Editing a minibinder against an Rrf2 family regulator

The surface covered by this binder lies on an Rrf2 family transcriptional regulator from Gammaproteobacteria. It takes in the start of the target chain, several helical stretches and neighbouring loops, and it mixes polar, greasy and positively charged side chains.

The target sequence, which may be one domain of the protein: MSNSNTQFSIAVHILVGIAKYGKVNSSELAGSVNANPIFIKRILAKLSSSGLISSSSGRNGGSVLARQAENITLLDVYKAVDAPKAFMVHSYPKNMSCKISTHIQPAMDEVLDDVQTVLEEKLKSESIQDMLKKVAQRG

The starting minibinder, 77 residues long: SRRRRRRRELLERRVDRLERRMARESGLSDEEFQRAIDEAAERLERVVQRYYGGRADEDILYDLYAEFLAEEIAAAE

Predicted starting complex, target first:
């Protein structure tokens, strides 16, 4: 399942919303993202434990950015939600009498590590502030 | 609305109590328990999207989440 990719996109949405409005609570975020509040709460917990937001409880509680939006990269978010690598090599039992079966995993690992590196470099080059600007330009 | 916000807040408190109780009752490490929570929350979202049109009332969310979390804990133990 690629559920962690959904978490990444929702986490970015959450952070852009906080950047735009300054402080938002989980109920407001659940309405905006159209995901259930338990799932949103879990994502907020991951963002908080990674130092990207600070949250307070109570009636007037909510979440604020722990860093300026320009200093939170999409790579920071990717790591905060423990998103899986873009591609995974299959892990079926190896056929030890087959040279392809024996060697395909290491060969694929090299290629996919390079792809993952490019992905992470791109995510590191984009900030939550950049995303906020992109959203504002479309509206 | 105030009523919708109140219902979500009550749900969050119920979920917090549930998680604390199950953490105390489980044999899982903190890391294992956090993984169980992650899996349960992801299953809940899939079920809500697929079978409830992306929206379910708070009692349904709680009941499903509680069931999924108990299953994830049992699978990890």
């Amino acid at each position: 399942m690629s559920n962690s990719n959904t978490q990444f996109s929702i986490a970015v949405h959450i952070l852009v919303g906080i950047a735009k409005y300054g402080k938002v609570n989980s109920s407001e975020l659940a309405g905006s993202v159209n995901a259930n509040p338990i799932f949103i709460k879990r994502i907020l917990a991951k963002l908080s434990s990674s130092g990207l937001i600070s949250s307070s409880s109570g009636r007037n509680g909510g979440s604020v950015l722990a860093r300026q939006a320009e200093n939170i990269t999409l790579l920071d978010v990717y790591k905060a939600v423990d998103a899986p690598k873009a591609f995974m090599v299959h892990s079926y039992p190896k056929n030890m009498s087959c040279k392809i079966s024996t060697h395909i995993q290491p060969a694929m690992d090299e290629v996919l590590d390079d792809v993952q590196t490019v992905l992470e470099e791109k995510l590191k080059s984009e900030s939550i502030q950049d995303m906020l600007k992109k959203v504002a330009q479309r509206g | 609305s105030r009523r919708r916000r109140r219902r979500r807040e009550l749900l969050e408190r119920r979920v917090d109590r549930l998680e604390r109780r199950m953490a105390r009752e489980s044999g899982l490490s903190d890391e294992e328990f956090q993984r169980a929570i992650d899996e349960a929350a992801e299953r809940l979202e899939r079920v809500v999207q697929r079978y409830y049109g992306g929206r379910a009332d708070e009692d349904i969310l709680y009941d499903l989440y509680a069931e999924f979390l108990a299953e994830e804990i049992a699978a990890a133990e």

Structures and outcomes here are computed, not measured, with each edit's effect inferred from how well the chains are predicted to fit together. Every edit is in the binder, and each mutant is compared with the baseline, the best design so far. The first baseline is the starting design, which has no reliably predicted position on the target.

Mutant 1. What does tyrosine in place of Val15, in the first helix, do? Result: The mutant is expected to be a weaker binder. The edit trades a small branched side chain for a bulky ring, but neither version docks convincingly, so contacts cannot explain the decline.

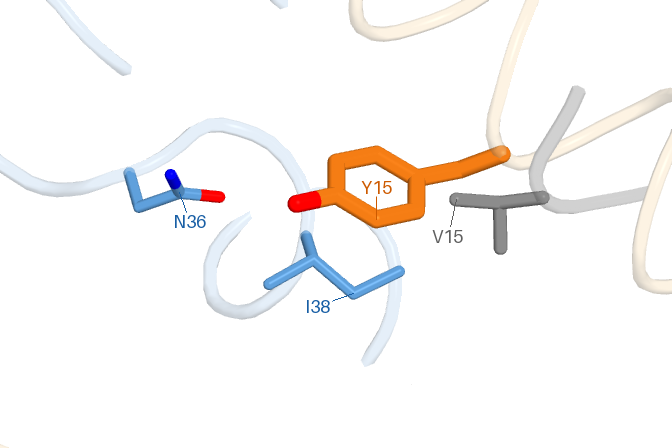
Tyrosine in place of Val15 near target Asn36 and Ile38, with the old side chain gray, the new one orange and target residues blue. Each close-up shows one of several predicted models, with close polar atoms joined by dashes; the text goes by what most predictions agree on, which may be fewer bonds.

Mutant 2. What about valine in place of Leu11, in the first helix, with leucine in place of Gln34, in the second? Result: Together they are expected to reduce affinity. One shortens a greasy side chain and the other removes a polar group. With the placement still uncertain, neither can be singled out.

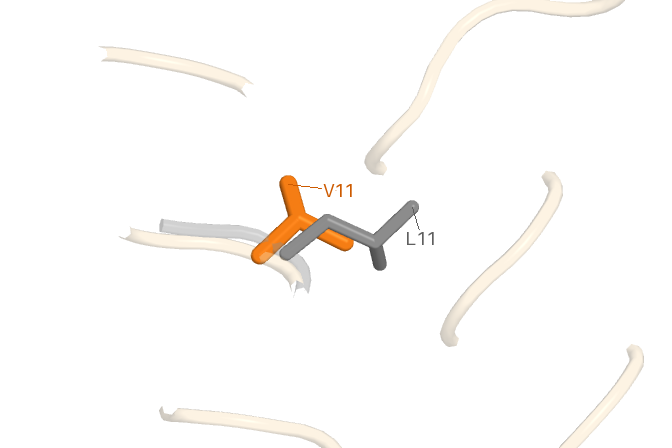
Valine in place of Leu11, with the old binder laid onto the new pose and no target residue close enough to draw.

Mutant 3. How does the design fare with methionine in place of Gln34 and, in the third helix, phenylalanine in place of Leu61? Result: A weaker binder is expected. Both edits add hydrophobic character, yet no dependable interface emerges from which to read a cause. The starting design remains the baseline.

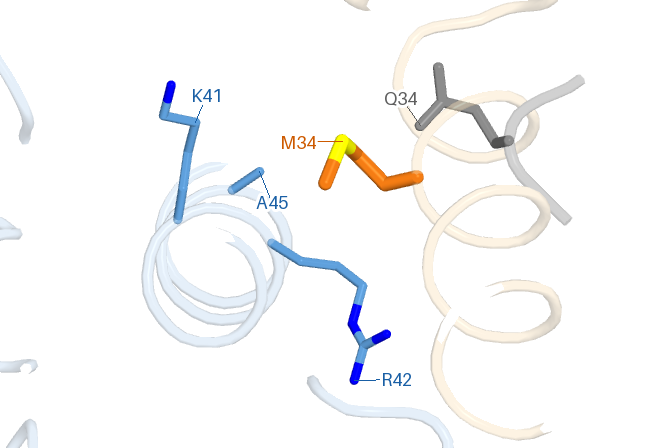
Methionine in place of Gln34, with target Lys41, Arg42 and Ala45.

Mutant 4. What follows from aspartate in place of Glu42 and histidine in place of Glu45, both in the second helix? Result: The pair is expected to enhance affinity greatly. The binder now takes up a well-defined position, with Asp42 hydrogen bonding to target Ser2 and Gln7 and resting against that serine. His45 packs against target Ala35 and Phe39. A short acid plausibly suits the polar groups, and a ring may suit the greasy patch better than glutamate, though the credit cannot be divided. Both edits enter the baseline.

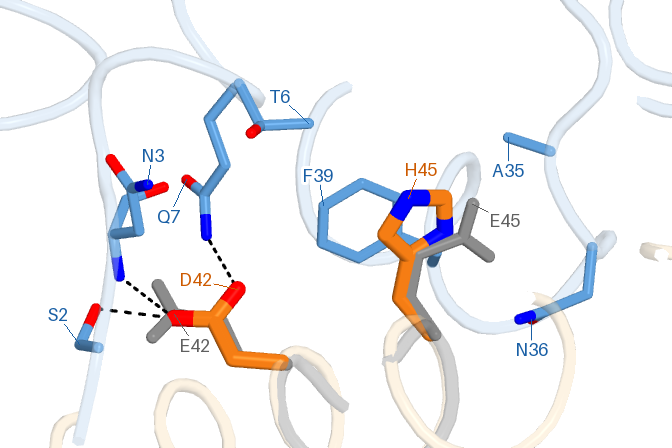
Aspartate in place of Glu42 and histidine in place of Glu45, with target residues including Ser2, Gln7, Ala35 and Phe39.

Mutant 5. In the first helix, what is the effect of aspartate in place of Glu12 and asparagine in place of Glu19? Result: This mutant is expected to be a much weaker binder. In the baseline, Glu12 hydrogen bonds to target Ser26 and lies against target Lys41, with which Glu19 forms a salt bridge. Both replacements are shorter, asparagine is uncharged, and the docking becomes uncertain again. Lost reach or charge may be responsible, but neither edit is tested alone.

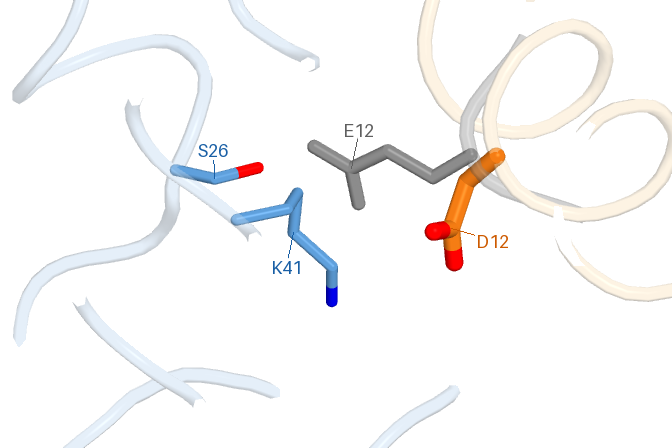
Aspartate in place of Glu12, with target Ser26 and Lys41.

Mutant 6. What happens with aspartate in place of Gln34? Result: The edit is expected to enhance affinity. Gln34 hydrogen bonds to target Arg42, whereas Asp34 forms a salt bridge with it and a hydrogen bond through its own backbone. Pairing opposite charges probably explains the gain. The binder's Asp38 also settles against that arginine, and its Gln49 gains a hydrogen bond to target Asn34. This mutant becomes the baseline.

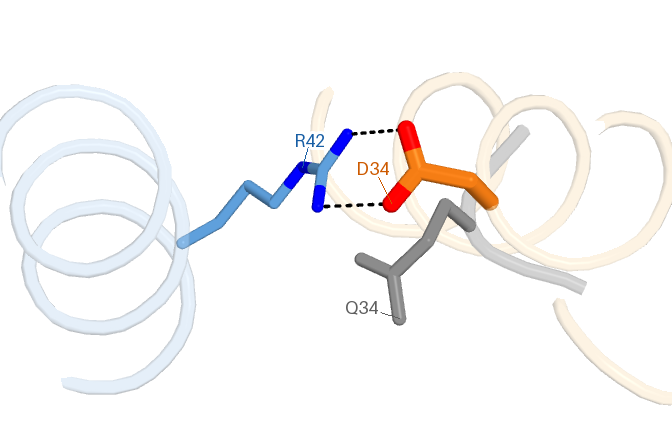
Aspartate in place of Gln34, with target Arg42.

Mutant 7. What does glutamate in place of Arg4, early in the first helix, do? Result: Affinity is expected to stay about the same. Neither side chain holds a lasting contact with the target, which may be why reversing the charge matters so little. The edit is not kept.

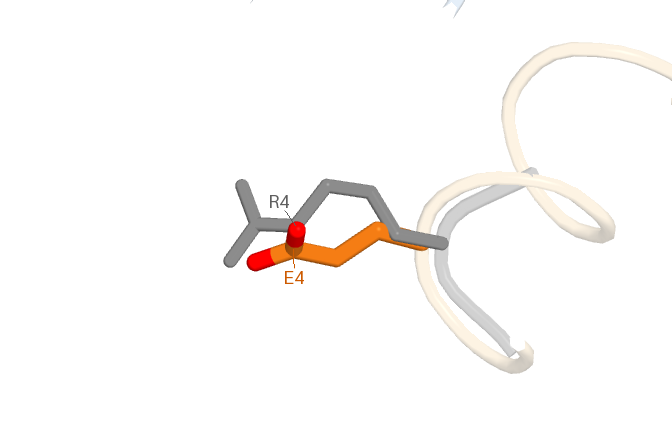
Glutamate in place of Arg4, with no target residue close enough to draw.

Mutant 8. How does alanine in place of Leu11 fare? Result: It is expected to reduce affinity sharply. Leu11 packs against target Pro37 and Ile38, while alanine keeps no stable contact. The binder's Val15 also leaves target Lys41, and its Gln49 loses the bond to target Asn34. This greasy patch appears to need a side chain long enough to cover it.

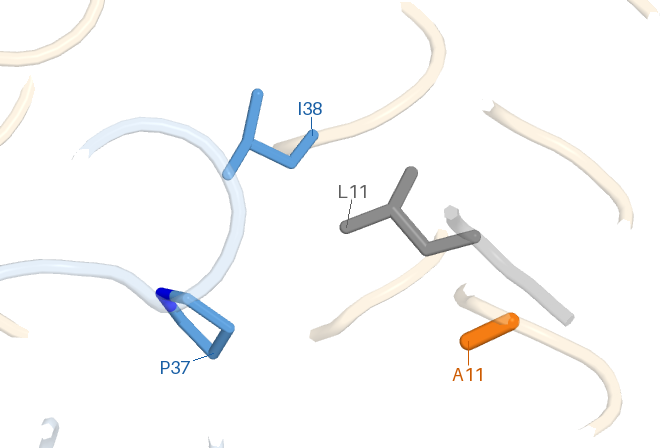
Alanine in place of Leu11, with target Pro37 and Ile38.

Mutant 9. What about aspartate in place of Glu9, in the first helix? Result: The mutant is expected to bind about as well as the baseline, and is set aside. Glu9 has no regular partner, and Asp9 only grazes target Ser27. The bond from binder Gln49 to target Asn34 disappears here too, suggesting that it contributes little.

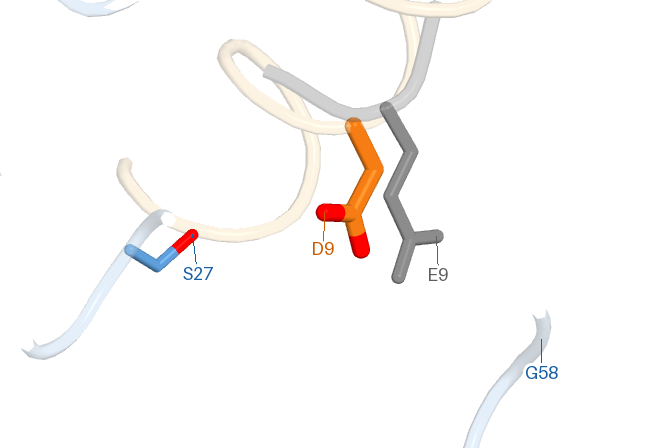
Aspartate in place of Glu9, with target Ser27 and Gly58.

Mutant 10. What comes of glutamine in place of Ala41, in the second helix? Result: A much weaker binder is expected. Ala41 sits against target Arg42, and glutamine extends to target Ile38 and Phe39 as well, while binder Gln49 gains a bond to the backbone of target Asn34. However, the first helix loses its contacts from Arg8 to target Ser27, Leu11 to target Pro37 and Glu12 to target Ser26. The larger side chain seems to wedge that helix away, so touching more locally need not help overall.

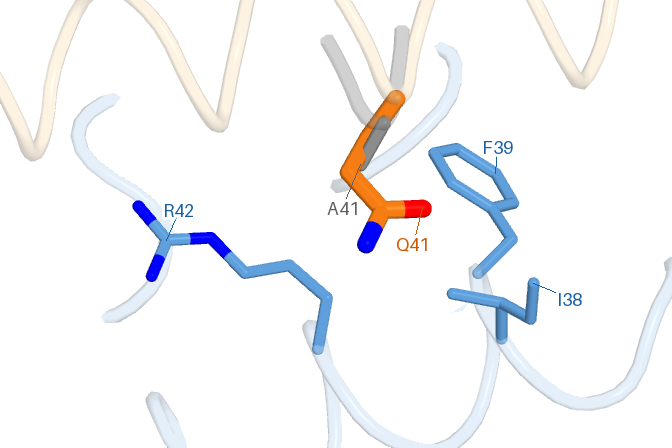
Glutamine in place of Ala41, with target Ile38, Phe39 and Arg42.

Mutant 11. What is the effect of tyrosine in place of Glu12? Result: Little change in affinity is expected. Glutamate's hydrogen bond to target Ser26 gives way to one with the backbone of target Pro37, and the ring lies against both residues and target Lys41. The binder's Glu19 loses its salt bridge to that lysine, and its Gln49 lets go of target Asn34. Gains and losses apparently balance, and the baseline keeps Glu12.

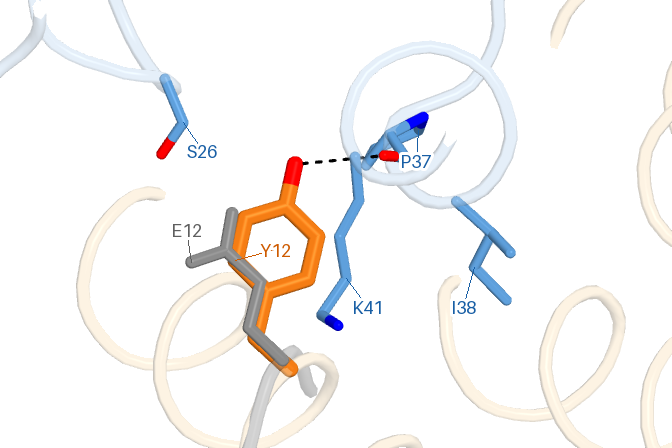
Tyrosine in place of Glu12, with target Ser26, Pro37, Ile38 and Lys41.

Mutant 12. How does the design respond to valine in place of Arg8, in the first helix? Result: It is expected to be a stronger binder. Arginine lies against target Ser27, and valine keeps that contact while adding target Pro37, from which the binder's Leu11 and Leu61 withdraw. The binder's Arg5 gains a hydrogen bond to the backbone of target Gly61. A compact greasy group probably fits beside the proline better than a long charged one. Val8 joins the baseline.

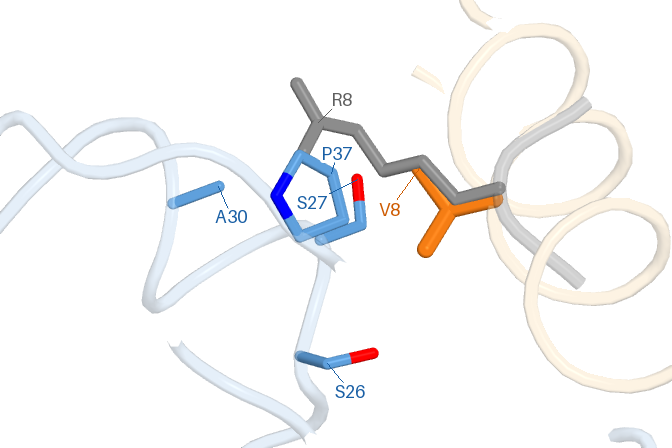
Valine in place of Arg8, with target Ser26, Ser27, Ala30 and Pro37.

Mutant 13. What do alanine in place of Leu10 and leucine in place of Met22 do in the first helix? Result: They are expected to reduce affinity severely. Neither original residue touches the target consistently, yet the mutant no longer docks reliably. Contacts do not explain this, though one or both edits might disturb the binder's own fold.

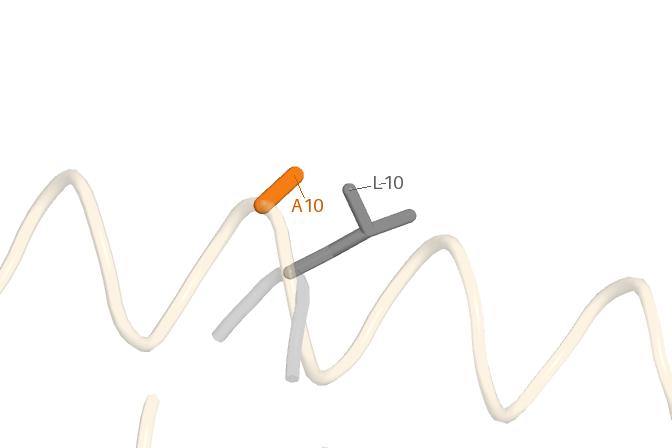
Alanine in place of Leu10, with the mutant laid onto the earlier design's pose and no target residue close enough to draw.

Mutant 14. What happens with glycine in place of Arg2, at the start of the first helix? Result: The mutant is expected to be a weaker binder. Neither residue has a stable target contact, but binder Arg5 comes off target Ser27, and binder Glu39 loses its packing and hydrogen bond with target Ser2. Glycine's flexibility may loosen the helix end and shift the fit.

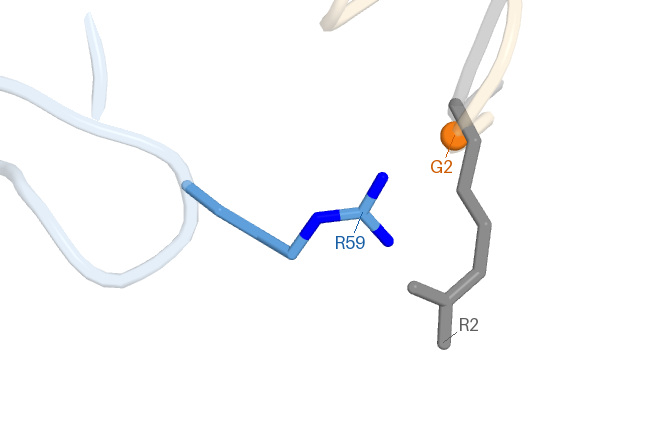
Glycine in place of Arg2, with target Arg59.

Mutant 15. What does glutamate in place of Arg4 do now that the baseline carries Val8? Result: Again, affinity is expected to be essentially unchanged. Arginine brushes target Ser27, Ala30 and Gly31, and glutamate brushes only the serine. Binder Leu61 regains target Pro37, while binder Arg5 and His45 lose target Ser27 and Ala35, respectively. These shifts seem to cancel, and Arg4 stays.

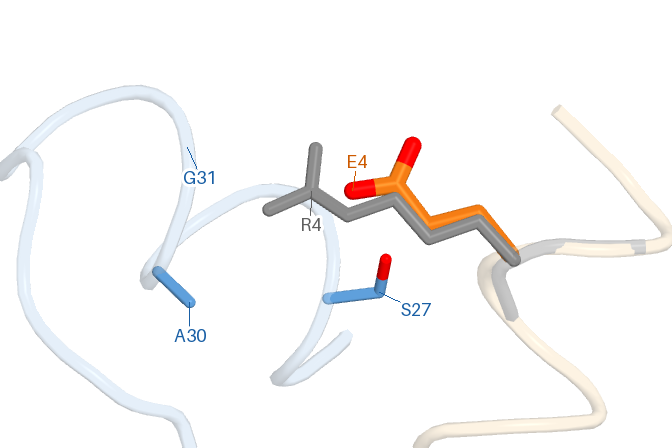
Glutamate in place of Arg4, with target Ser27, Ala30 and Gly31.

Mutant 16. How does methionine in place of His45 fare? Result: A far weaker binder is expected. His45 packs against target Ala35 and Phe39, and with methionine the whole placement becomes uncertain. Greasiness alone is apparently not enough, so histidine's flat shape or polar nitrogens may matter.

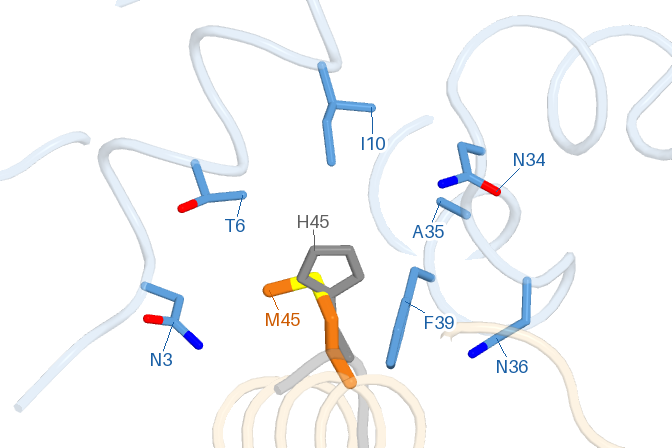
Methionine in place of His45, with target residues including Ala35, Asn36 and Phe39.

Mutant 17. What about proline in place of Asp30 and glutamine in place of Glu32, early in the second helix? Result: The pair is expected to leave affinity much as it is. Neither position engages the target steadily before or after, so their charges seem dispensable. Neither edit is carried forward.

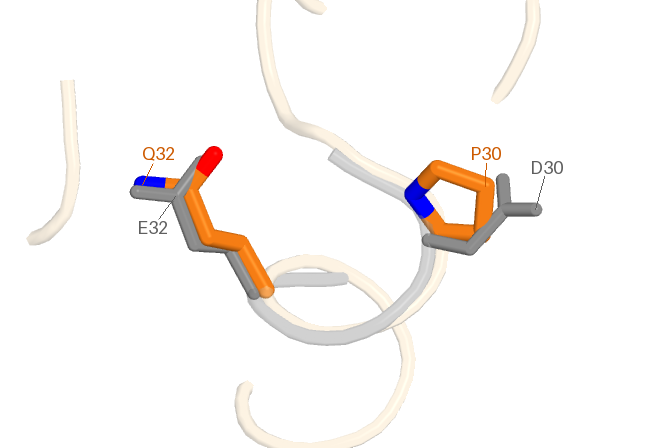
Proline in place of Asp30 and glutamine in place of Glu32, with no target residue close enough to draw.

Mutant 18. What follows from glutamate in place of Arg4 together with glutamate in place of Tyr51, in the second helix? Result: The mutant is expected to be neither stronger nor weaker to any clear degree. Position 51 has no lasting target contact either way, and the other shifts match those of mutant 15, suggesting that the second edit adds little. The baseline stands.

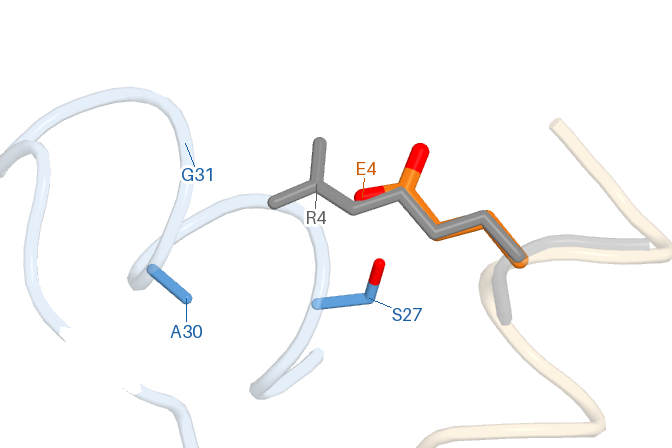
Glutamate in place of Arg4, with target Ser27, Ala30 and Gly31.

Mutant 19. What does glutamine in place of Glu77, at the end of the chain, do? Result: No appreciable change in affinity is expected. Neither residue holds on to the target. Binder Asp34 loses its backbone hydrogen bond to target Arg42 and binder Glu39 leaves target Met1, with no evident cost. The edit is dropped.

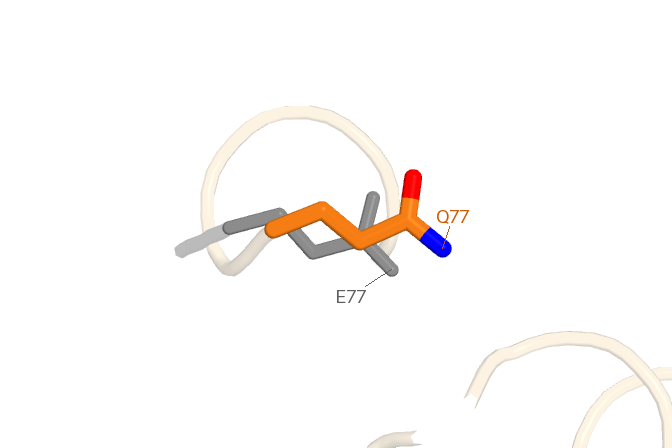
Glutamine in place of Glu77, with no target residue close enough to draw.

The best design overall is mutant 12, which carries Val8, Asp34, Asp42 and His45. It docks with confidence and is expected to be a much stronger binder than the starting design.

Its sequence: SRRRRRRVELLERRVDRLERRMARESGLSDEEFDRAIDEAADRLHRVVQRYYGGRADEDILYDLYAEFLAEEIAAAE

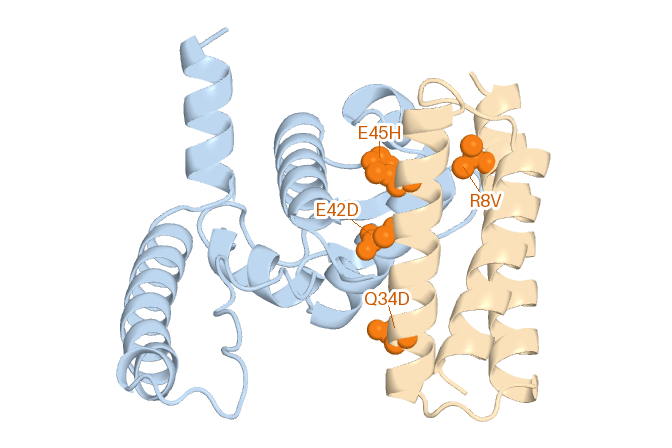
The final complex, with the target pale blue, the binder pale orange and side chains that differ from the start as orange spheres.

For this target, the predictions favor a greasy centre bordered by acids. Binder Val8 covers target Pro37, while binder Leu11, Val15, Leu44 and Tyr65 gather around target Ile38. Position 8 does better with a compact nonpolar side chain, position 11 with leucine's reach, and position 45 with histidine against target Ala35 and Phe39. Position 41, beside target Arg42, appears to need a small residue.

Around that centre, binder Asp34 and Asp38 pair with target Arg42, and binder Asp16 and Glu19 with target Lys41. Binder Asp42 hydrogen bonds to target Gln7, and binder Arg5 to the backbone of target Gly58, Arg59 and Gly61. Position 12 accepts glutamate or tyrosine, both long enough to hydrogen bond across the interface.

The predictions argue against glutamine at binder position 41, alanine at 11, methionine at 45, glycine at 2, and the paired edits tried at 12 and 19 or at 10 and 22. The edits tried at positions 4, 9, 30, 32, 51 and 77, which make little or no contact, are expected to offer little either way.